# Substitutions in a minibinder against a thioredoxin family protein

The target was a thioredoxin family protein from Planctomycetota.

Target sequence: MKHMGRDVLNHPQAMKIELLGSPDCPNTAIIREHLRTALKSIGADLTFQDINQDALPQSDLRRGWPTPTVLVNGRDLFDMAPPNSPAMACRIYPAGVPSAERIAARLRYDSTKRP

Starting binder sequence: EIERYSIRTPKELSEVIKKMKPGDKVIVEFPKDNRYVIIEADPNGNLSAYSRSKDALRVLLSYLKEPQ

Predicted structure:
Amino acid sequence: MKHMGRDVLNHPQAMKIELLGSPDCPNTAIIREHLRTALKSIGADLTFQDINQDALPQSDLRRGWPTPTVLVNGRDLFDMAPPNSPAMACRIYPAGVPSAERIAARLRYDSTKRP
Amino acid sequence: EIERYSIRTPKELSEVIKKMKPGDKVIVEFPKDNRYVIIEADPNGNLSAYSRSKDALRVLLSYLKEPQ
Repeated sequence: MKHMGRDVLNHPQAMKIELLGSPDCPNTAIIREHLRTALKSIGADLTFQDINQDALPQSDLRRGWPTPTVLVNGRDLFDMAPPNSPAMACRIYPAGVPSAERIAARLRYDSTKRP
Repeated sequence: EIERYSIRTPKELSEVIKKMKPGDKVIVEFPKDNRYVIIEADPNGNLSAYSRSKDALRVLLSYLKEPQ
């Protein structure tokens, strides 16, 4: 029996990448450029959704994330706990907005842990 | 009991942030600006700052920027 070929393809999940930002958060533009650079460095034709959090419906749980936040398949790239209600919040990155290199490293890690 | 800090310089804010541990929640006041925010660390140590005022969040962000 030959099931080995299906194991390569039985994880069809593409990385769904979302940048949650706000016009009021200047760090959104910085992380957007870092995210673009990171995706280019991975060497794949990856894209992301550039989301204005303020334009989401009031019931959308993505409104609860502090901005800017990068989600991969609905989970924070840096493992912030998901919010349970909407809130007006800024994200603090203690070492500064993540560099393109740090974003790329986290994206590569996520792709390897999804066989 | 929630800890409260009065912050007048970016260095003072950095010191508060550095000592926050997972689960901590603090009030950070900016007396020069007459504004405050609440800063919270989640179980993994990720930080969020909350306010009902966009001006308060802008003040916070101005204290997080450092000159080159």

All structures and binding effects were predicted from computer models, and none was measured.

## Trial 1: L47F+Y50H+K54E+L61Q

The binder carrying L47F+Y50H+K54E+L61Q was predicted to bind far less well than the starting design, and was dropped. In the binder's second helix, K54 had formed a salt bridge with target D24. Glutamate put a negative charge beside that aspartate, probably turning attraction into repulsion. Further along the helix, L61 had rested against target C90, whereas the polar Q61 met target P26 and hydrogen-bonded to N27.

On the binder's fourth strand, F47 kept the leucine's contacts with target I92 and P94, while H50 retained target A89 but lost A87. The charge reversal was a plausible culprit, but four simultaneous substitutions left its share unknown.

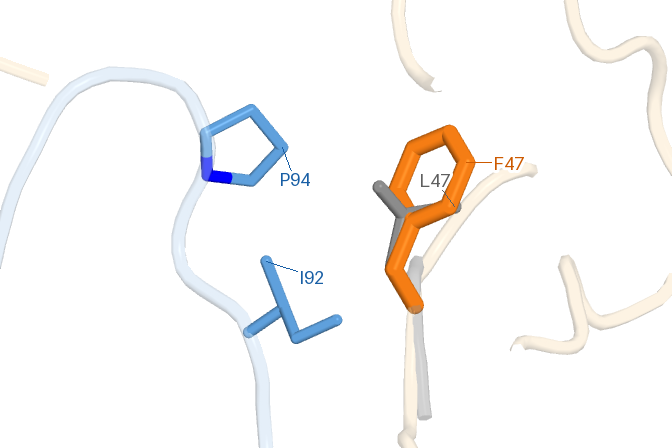
L47F beside target I92 and P94, with the old side chain in gray, the new one in orange and target residues in blue. Here and below, any dashes link polar atoms that lie close in one sampled model; the description keeps to bonds found in a majority of the models.

## Trial 2: R52P

Calculations indicated that R52P strongly disfavored complex formation, so it was not kept. Binder R52, in the loop after the fourth strand, had only grazed target M88. Proline made no lasting contact, and binder L57 lost its packing against target A89.

Such small contact changes hardly explained so large an effect. Proline restricts backbone geometry, however, and may have strained a loop in which the neighboring S51 formed a backbone hydrogen bond with target M88.

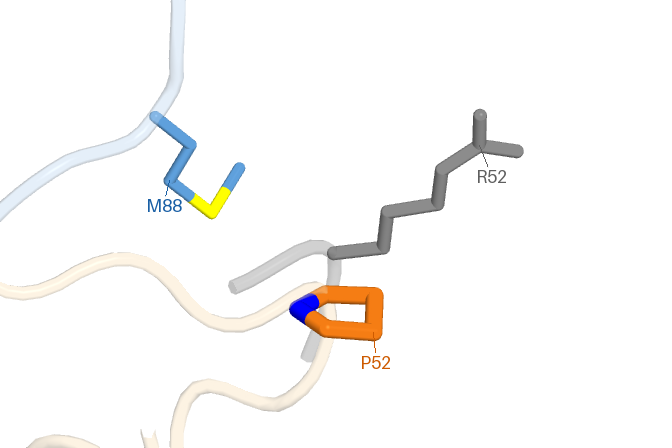
R52P with target M88.

## Trial 3: N44P+S48A+L57Y+K65W

With N44P+S48A+L57Y+K65W, the binder's predicted hold on the target loosened greatly, and the starting design stayed in place. Originally, binder N44 had hydrogen-bonded to the backbone of target D79, and binder S48 had lain against target P66. In the binder's second helix, L57 had covered target M88, A89 and C90, while K65 had just reached target P26.

The variant could not be placed reliably on the target, so its contacts were unknown. Proline lacks asparagine's hydrogen-bonding amide, and the larger aromatic side chains may have crowded the helix away from the target.

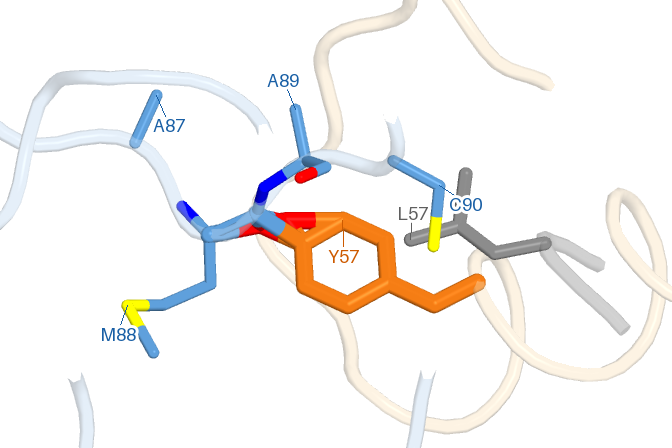
L57Y with target A87, M88, A89 and C90.

## Trial 4: Y50L+S51A+R52H+K54H

What Y50L+S51A+R52H+K54H did was sharply reduce predicted binding, and the set was discarded. Binder Y50 had packed against target A87 and A89, which the shorter leucine only brushed. Binder H54 still met target D24 and M88, but a hydrogen bond replaced the salt bridge. Histidine is mostly uncharged at neutral pH, so it probably complemented the aspartate less well.

Binder A51 preserved the backbone bond to target M88, and H52 remained marginal. Elsewhere, binder L61 gained target P26 and binder L57 lost target A89. No single change could be assigned the loss.

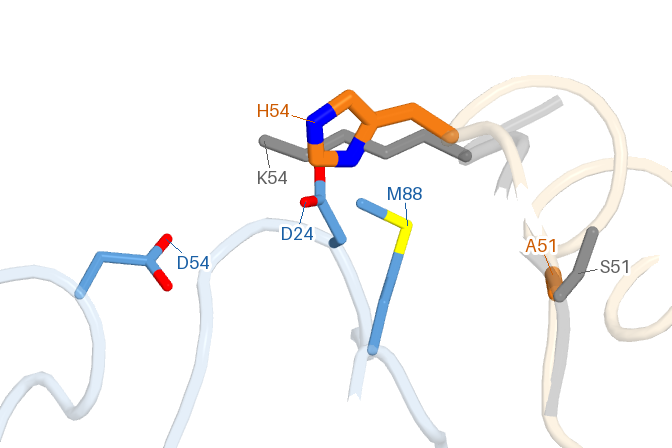
K54H and S51A with target D24, D54 and M88.

## Trial 5: I17W+A49F+S51W+K54Y

The computed effect of I17W+A49F+S51W+K54Y was highly unfavorable for binding, and none of it was carried forward. Binder I17, in the first helix, and A49, on the fourth strand, had both touched target I92. The backbones of binder A49 and S51 had paired with target C90 and M88, respectively.

No trustworthy arrangement of the complex emerged. Backbone pairing requires two chains to approach closely, and large rings in place of small side chains may have prevented that. K54Y also removed a charge facing target D24.

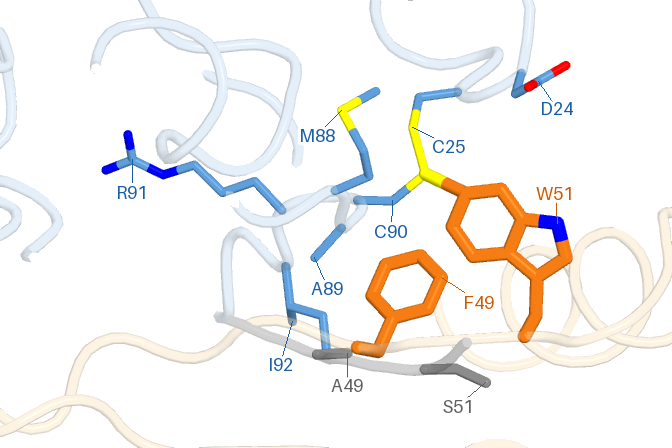
A49F and S51W with target D24, C25 and M88 through I92.

## Trial 6: I39L+A49Q+S51F

The I39L+A49Q+S51F variant was expected to bind much less tightly than the starting design, which remained the best design so far. Binder I39, on the third strand, had been part of the hydrophobic cluster around target I92, and leucine offered similar chemistry in a different shape.

The modelled placement was too uncertain to reveal new contacts. As in trial 5, binder positions 49 and 51 had both grown, suggesting limited room along the paired backbones, although neither was tested alone.

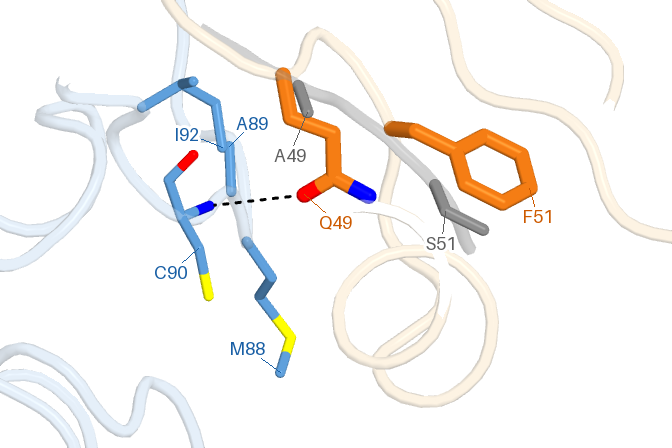
A49Q and S51F with target M88, A89, C90 and I92.

## Trial 7: I17E+L47Y+K54S

The binder carrying I17E+L47Y+K54S fell far short of the best design so far in predicted binding and was set aside. Binder I17 and L47 had together covered target I92 and P94, a nonpolar patch. Burying glutamate there would probably be costly, and tyrosine added both bulk and a hydroxyl group. Serine at binder position 54 could not form a salt bridge with target D24. These remained chemical inferences, because the variant had no dependable docked structure.

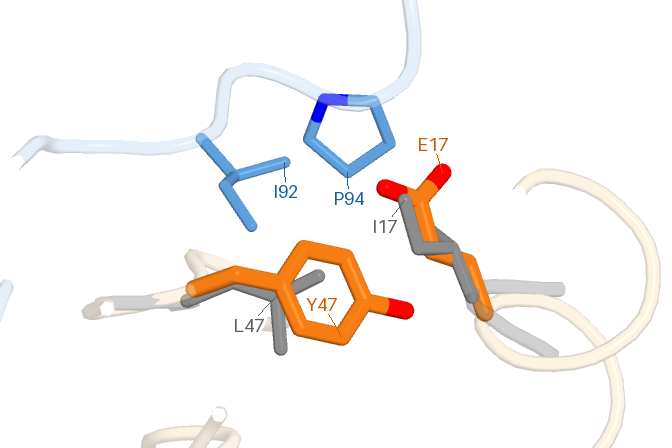
L47Y and I17E with target I92 and P94, the variant laid onto the earlier design's pose.

## Trial 8: S14A

Calculations indicated that S14A was roughly neutral toward complex formation, and serine was retained. Neither residue at this position in the binder's first helix made persistent contact with the target, consistent with the hydroxyl group contributing little to the interface.

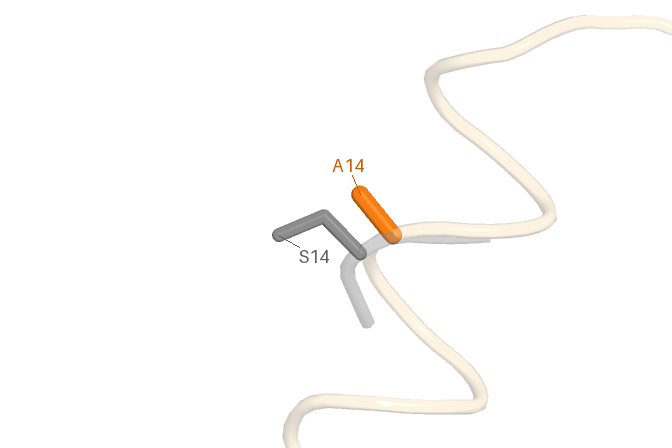
S14A, with no target residue close enough to be drawn.

## Trial 9: I17L+A49G+L61M+P67A

With I17L+A49G+L61M+P67A, the binder's predicted hold tightened, and this became the best design so far. Binder M61 kept the leucine's contact with target C90 and also reached P26. Methionine is long, flexible and nonpolar, which may have suited it to spanning the two.

Binder G49 gave up packing against target I92 but preserved the backbone bond to C90. Binder L17 only skimmed target I92, and position 67 had no stable contact before or after. The added reach of M61 was an appealing explanation, but the credit belonged to the whole set.

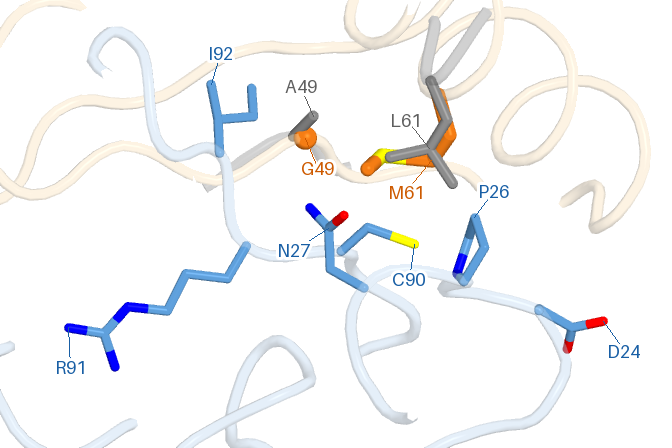
L61M and A49G with target residues including P26, C90 and I92.

## Trial 10: L47K

L47K reduced predicted binding relative to the best design so far, so leucine stayed. Binder K47 maintained the backbone hydrogen bond and packing with target I92 but no longer touched P94. Elsewhere, binder L17 settled against target I92, and binder D42 lost target M80.

Since the strand pairing survived, the side chain was the likely cause. Lysine's hydrocarbon stem can imitate some of leucine's packing, but its charged tip probably suited this nonpolar patch poorly.

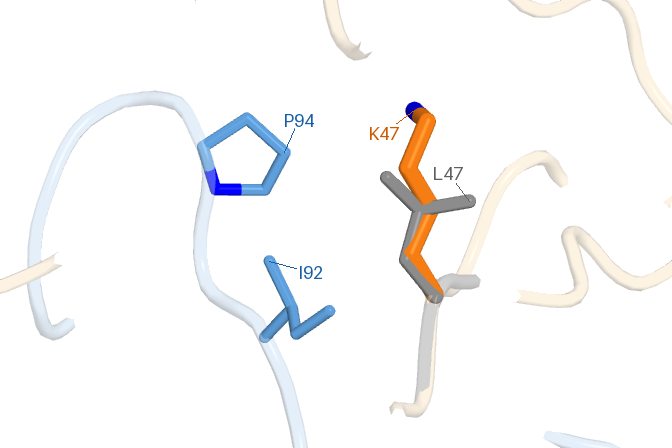
L47K with target I92 and P94.

## Trial 11: Y50K

The computed effect of Y50K was favorable for binding, and it joined the best design so far. On the binder's fourth strand, lysine lay against target A87 and A89 just as tyrosine had, so the contacts did not explain the gain.

Its long stem may have supplied enough packing while the charged tip stayed in water. Lysine thus had opposite predicted effects at positions 47 and 50 of the same strand, showing how much a side chain's surroundings can matter.

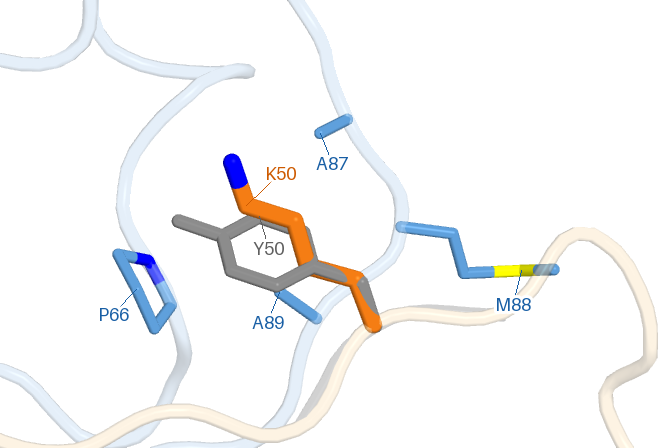
Y50K with target P66, A87, M88 and A89.

## Trial 12: N46L+K54N+Q68T

The N46L+K54N+Q68T variant was expected to bind far less tightly than the best design so far and was rejected. Binder N46, on the fourth strand, had hydrogen-bonded to target R91 and the backbones of F78 and D79. Leucine kept only the packing against target M80. At the binder's C-terminus, T68 lost the glutamine's bond to the backbone of target Y93.

Binder N54 still touched target D24 and M88, but exchanged the salt bridge for a hydrogen bond. That echoed trial 4, although the cost could not be divided among the substitutions.

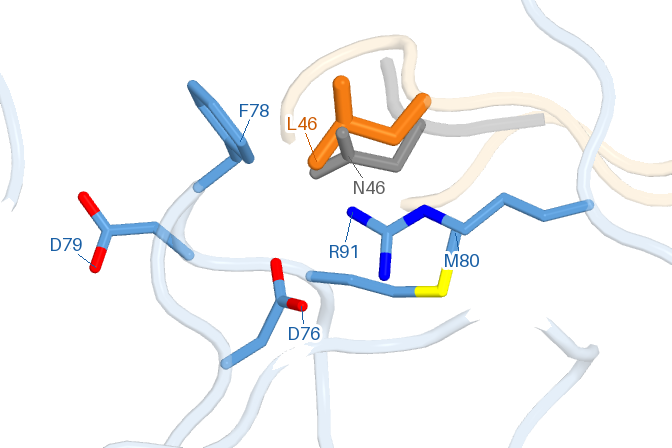
N46L with target D76, F78, D79, M80 and R91.

## Trial 13: P43F+S51L+S53D+K54A

The binder carrying P43F+S51L+S53D+K54A greatly underperformed the best design so far in modelled binding and was not kept. Binder loop residues P43 and S53 had made only glancing contact with target A81 and M88, respectively.

The variant's position on the target was unresolved. Removing binder K54 while adding an aspartate next door may have made this region less compatible with target D24, and leucine at position 51 may have crowded the backbone pairing with target M88.

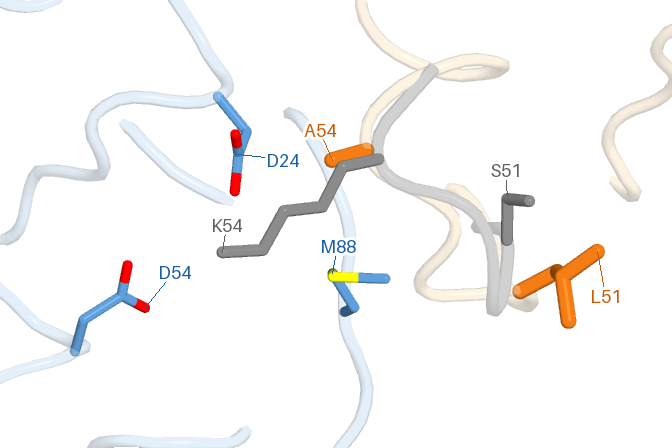
K54A and S51L with target D24, D54 and M88, the variant laid onto the earlier design's pose.

## Trial 14: K18A+P43K+N46A

Calculations indicated that K18A+P43K+N46A favored complex formation, and all three substitutions were carried forward. Binder K43 packed against target A81, which proline had scarcely reached, and binder Q68 gained a hydrogen bond to the backbone of target P94. Position 18, in the binder's first helix, had no lasting contact in either form.

Binder A46 kept target M80 but gave up the asparagine's hydrogen bonds to F78, D79 and R91. Those bonds were therefore dispensable in this combination, perhaps because polar groups must surrender bonds with water to make them. This also cautioned against blaming their loss for trial 12.

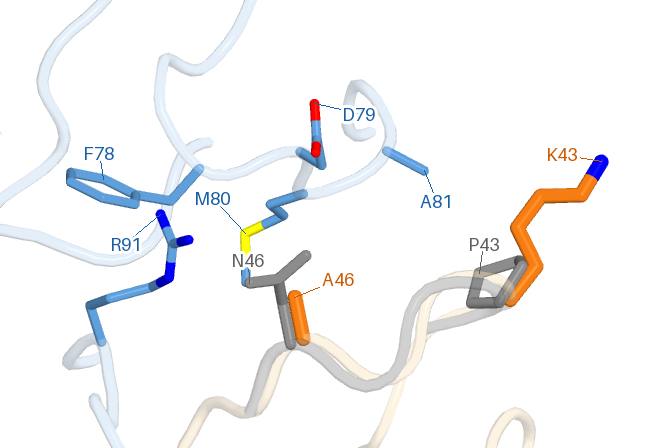
N46A and P43K with target F78, D79, M80, A81 and R91.

## Trial 15: N44M+S51V+R52V+M61V

With N44M+S51V+R52V+M61V, the predicted hold loosened sharply, and the best design so far stood. Binder M44 touched target D79 without the former hydrogen bond, and the shorter V61 reached target P26 but not C90. Binder V51 kept its backbone bond to target M88 and added packing there, while V52 lost the arginine's slight contact.

Binder K54 gained a salt bridge with target D54, but binder L17, K43 and L57 lost their packing against target I92, A81 and M88, respectively. Such scattered losses suggested that the whole binder had shifted.

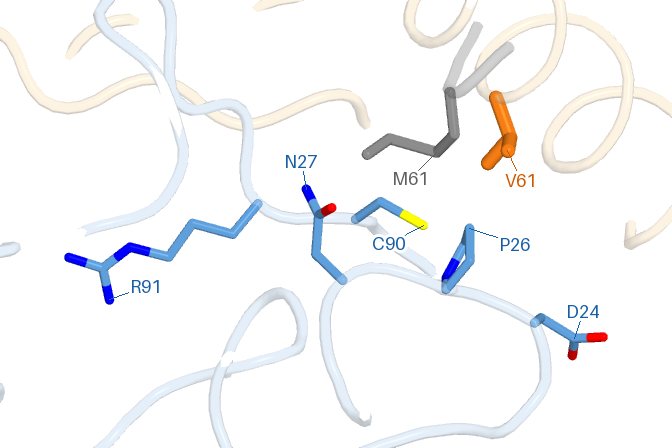
M61V with target D24, P26, N27, C90 and R91.

## Trial 16: L47Y+S48F+K50F+R52H

What L47Y+S48F+K50F+R52H did was greatly reduce predicted binding, and it was discarded. Binder Y47 added target P94 to its contact with I92, and binder F48 added target M80 to P66. Binder F50 lost target A87, while H52 remained peripheral.

Meanwhile, binder L17 lost its packing against target I92, as did binder D42 and K43 against target A81. Three aromatic rings on one strand may have gained local contacts by propping neighboring surfaces apart.

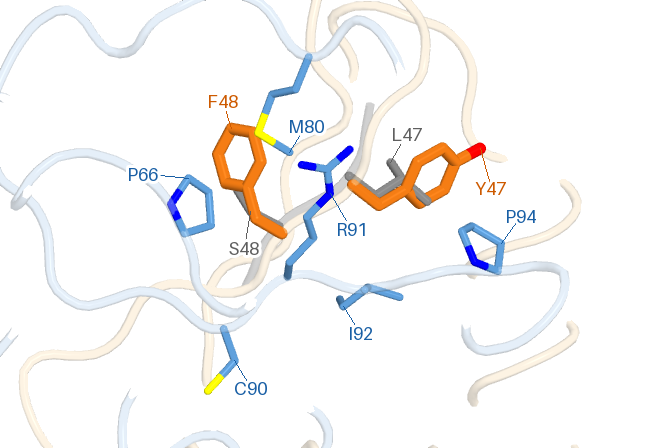
L47Y and S48F with target residues including P66, M80, I92 and P94.

## The resulting design

The overall best design came from trial 14 and was predicted to bind far better than the start. It carried I17L+K18A+P43K+N46A+A49G+Y50K+L61M+P67A, and its interface was modelled with confidence.

Final binder sequence: EIERYSIRTPKELSEVLAKMKPGDKVIVEFPKDNRYVIIEADKNGALSGKSRSKDALRVLMSYLKEAQ

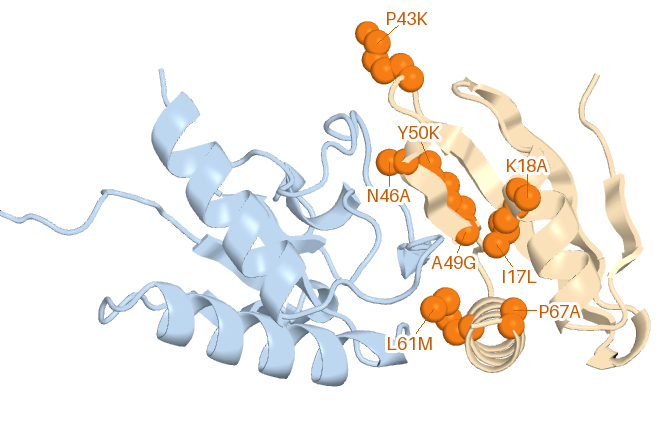
The whole final complex, with the target in pale blue, the binder in pale orange and side chains that differ from the start as orange spheres.

## What this target wants from a binder

The predictions favored a binder whose backbone at positions 47, 49 and 51 paired with target I92, C90 and M88, with small side chains at 49 and 51, here glycine and serine. Nonpolar binder residues L17, I39, L47 and L64 surrounded target I92, while binder L57 and M61 covered target M88, C90 and P26. Positive binder residues K54 and R58 complemented target D24.

At the edges, binder D42, K43, N44 and A46 met the target's D79 to A81 loop, and binder Q68 bonded to the target backbone at Y93 and P94. Lysine was preferred to tyrosine at binder position 50, the only gain traced to a single substitution.

The predictions argued directly against lysine at binder position 47 and proline at 52. Less certainly, because the evidence came from combined substitutions, they disfavored replacing K54 or S51, enlarging position 49, putting a short or polar residue at 61, and loading the fourth strand with aromatic rings.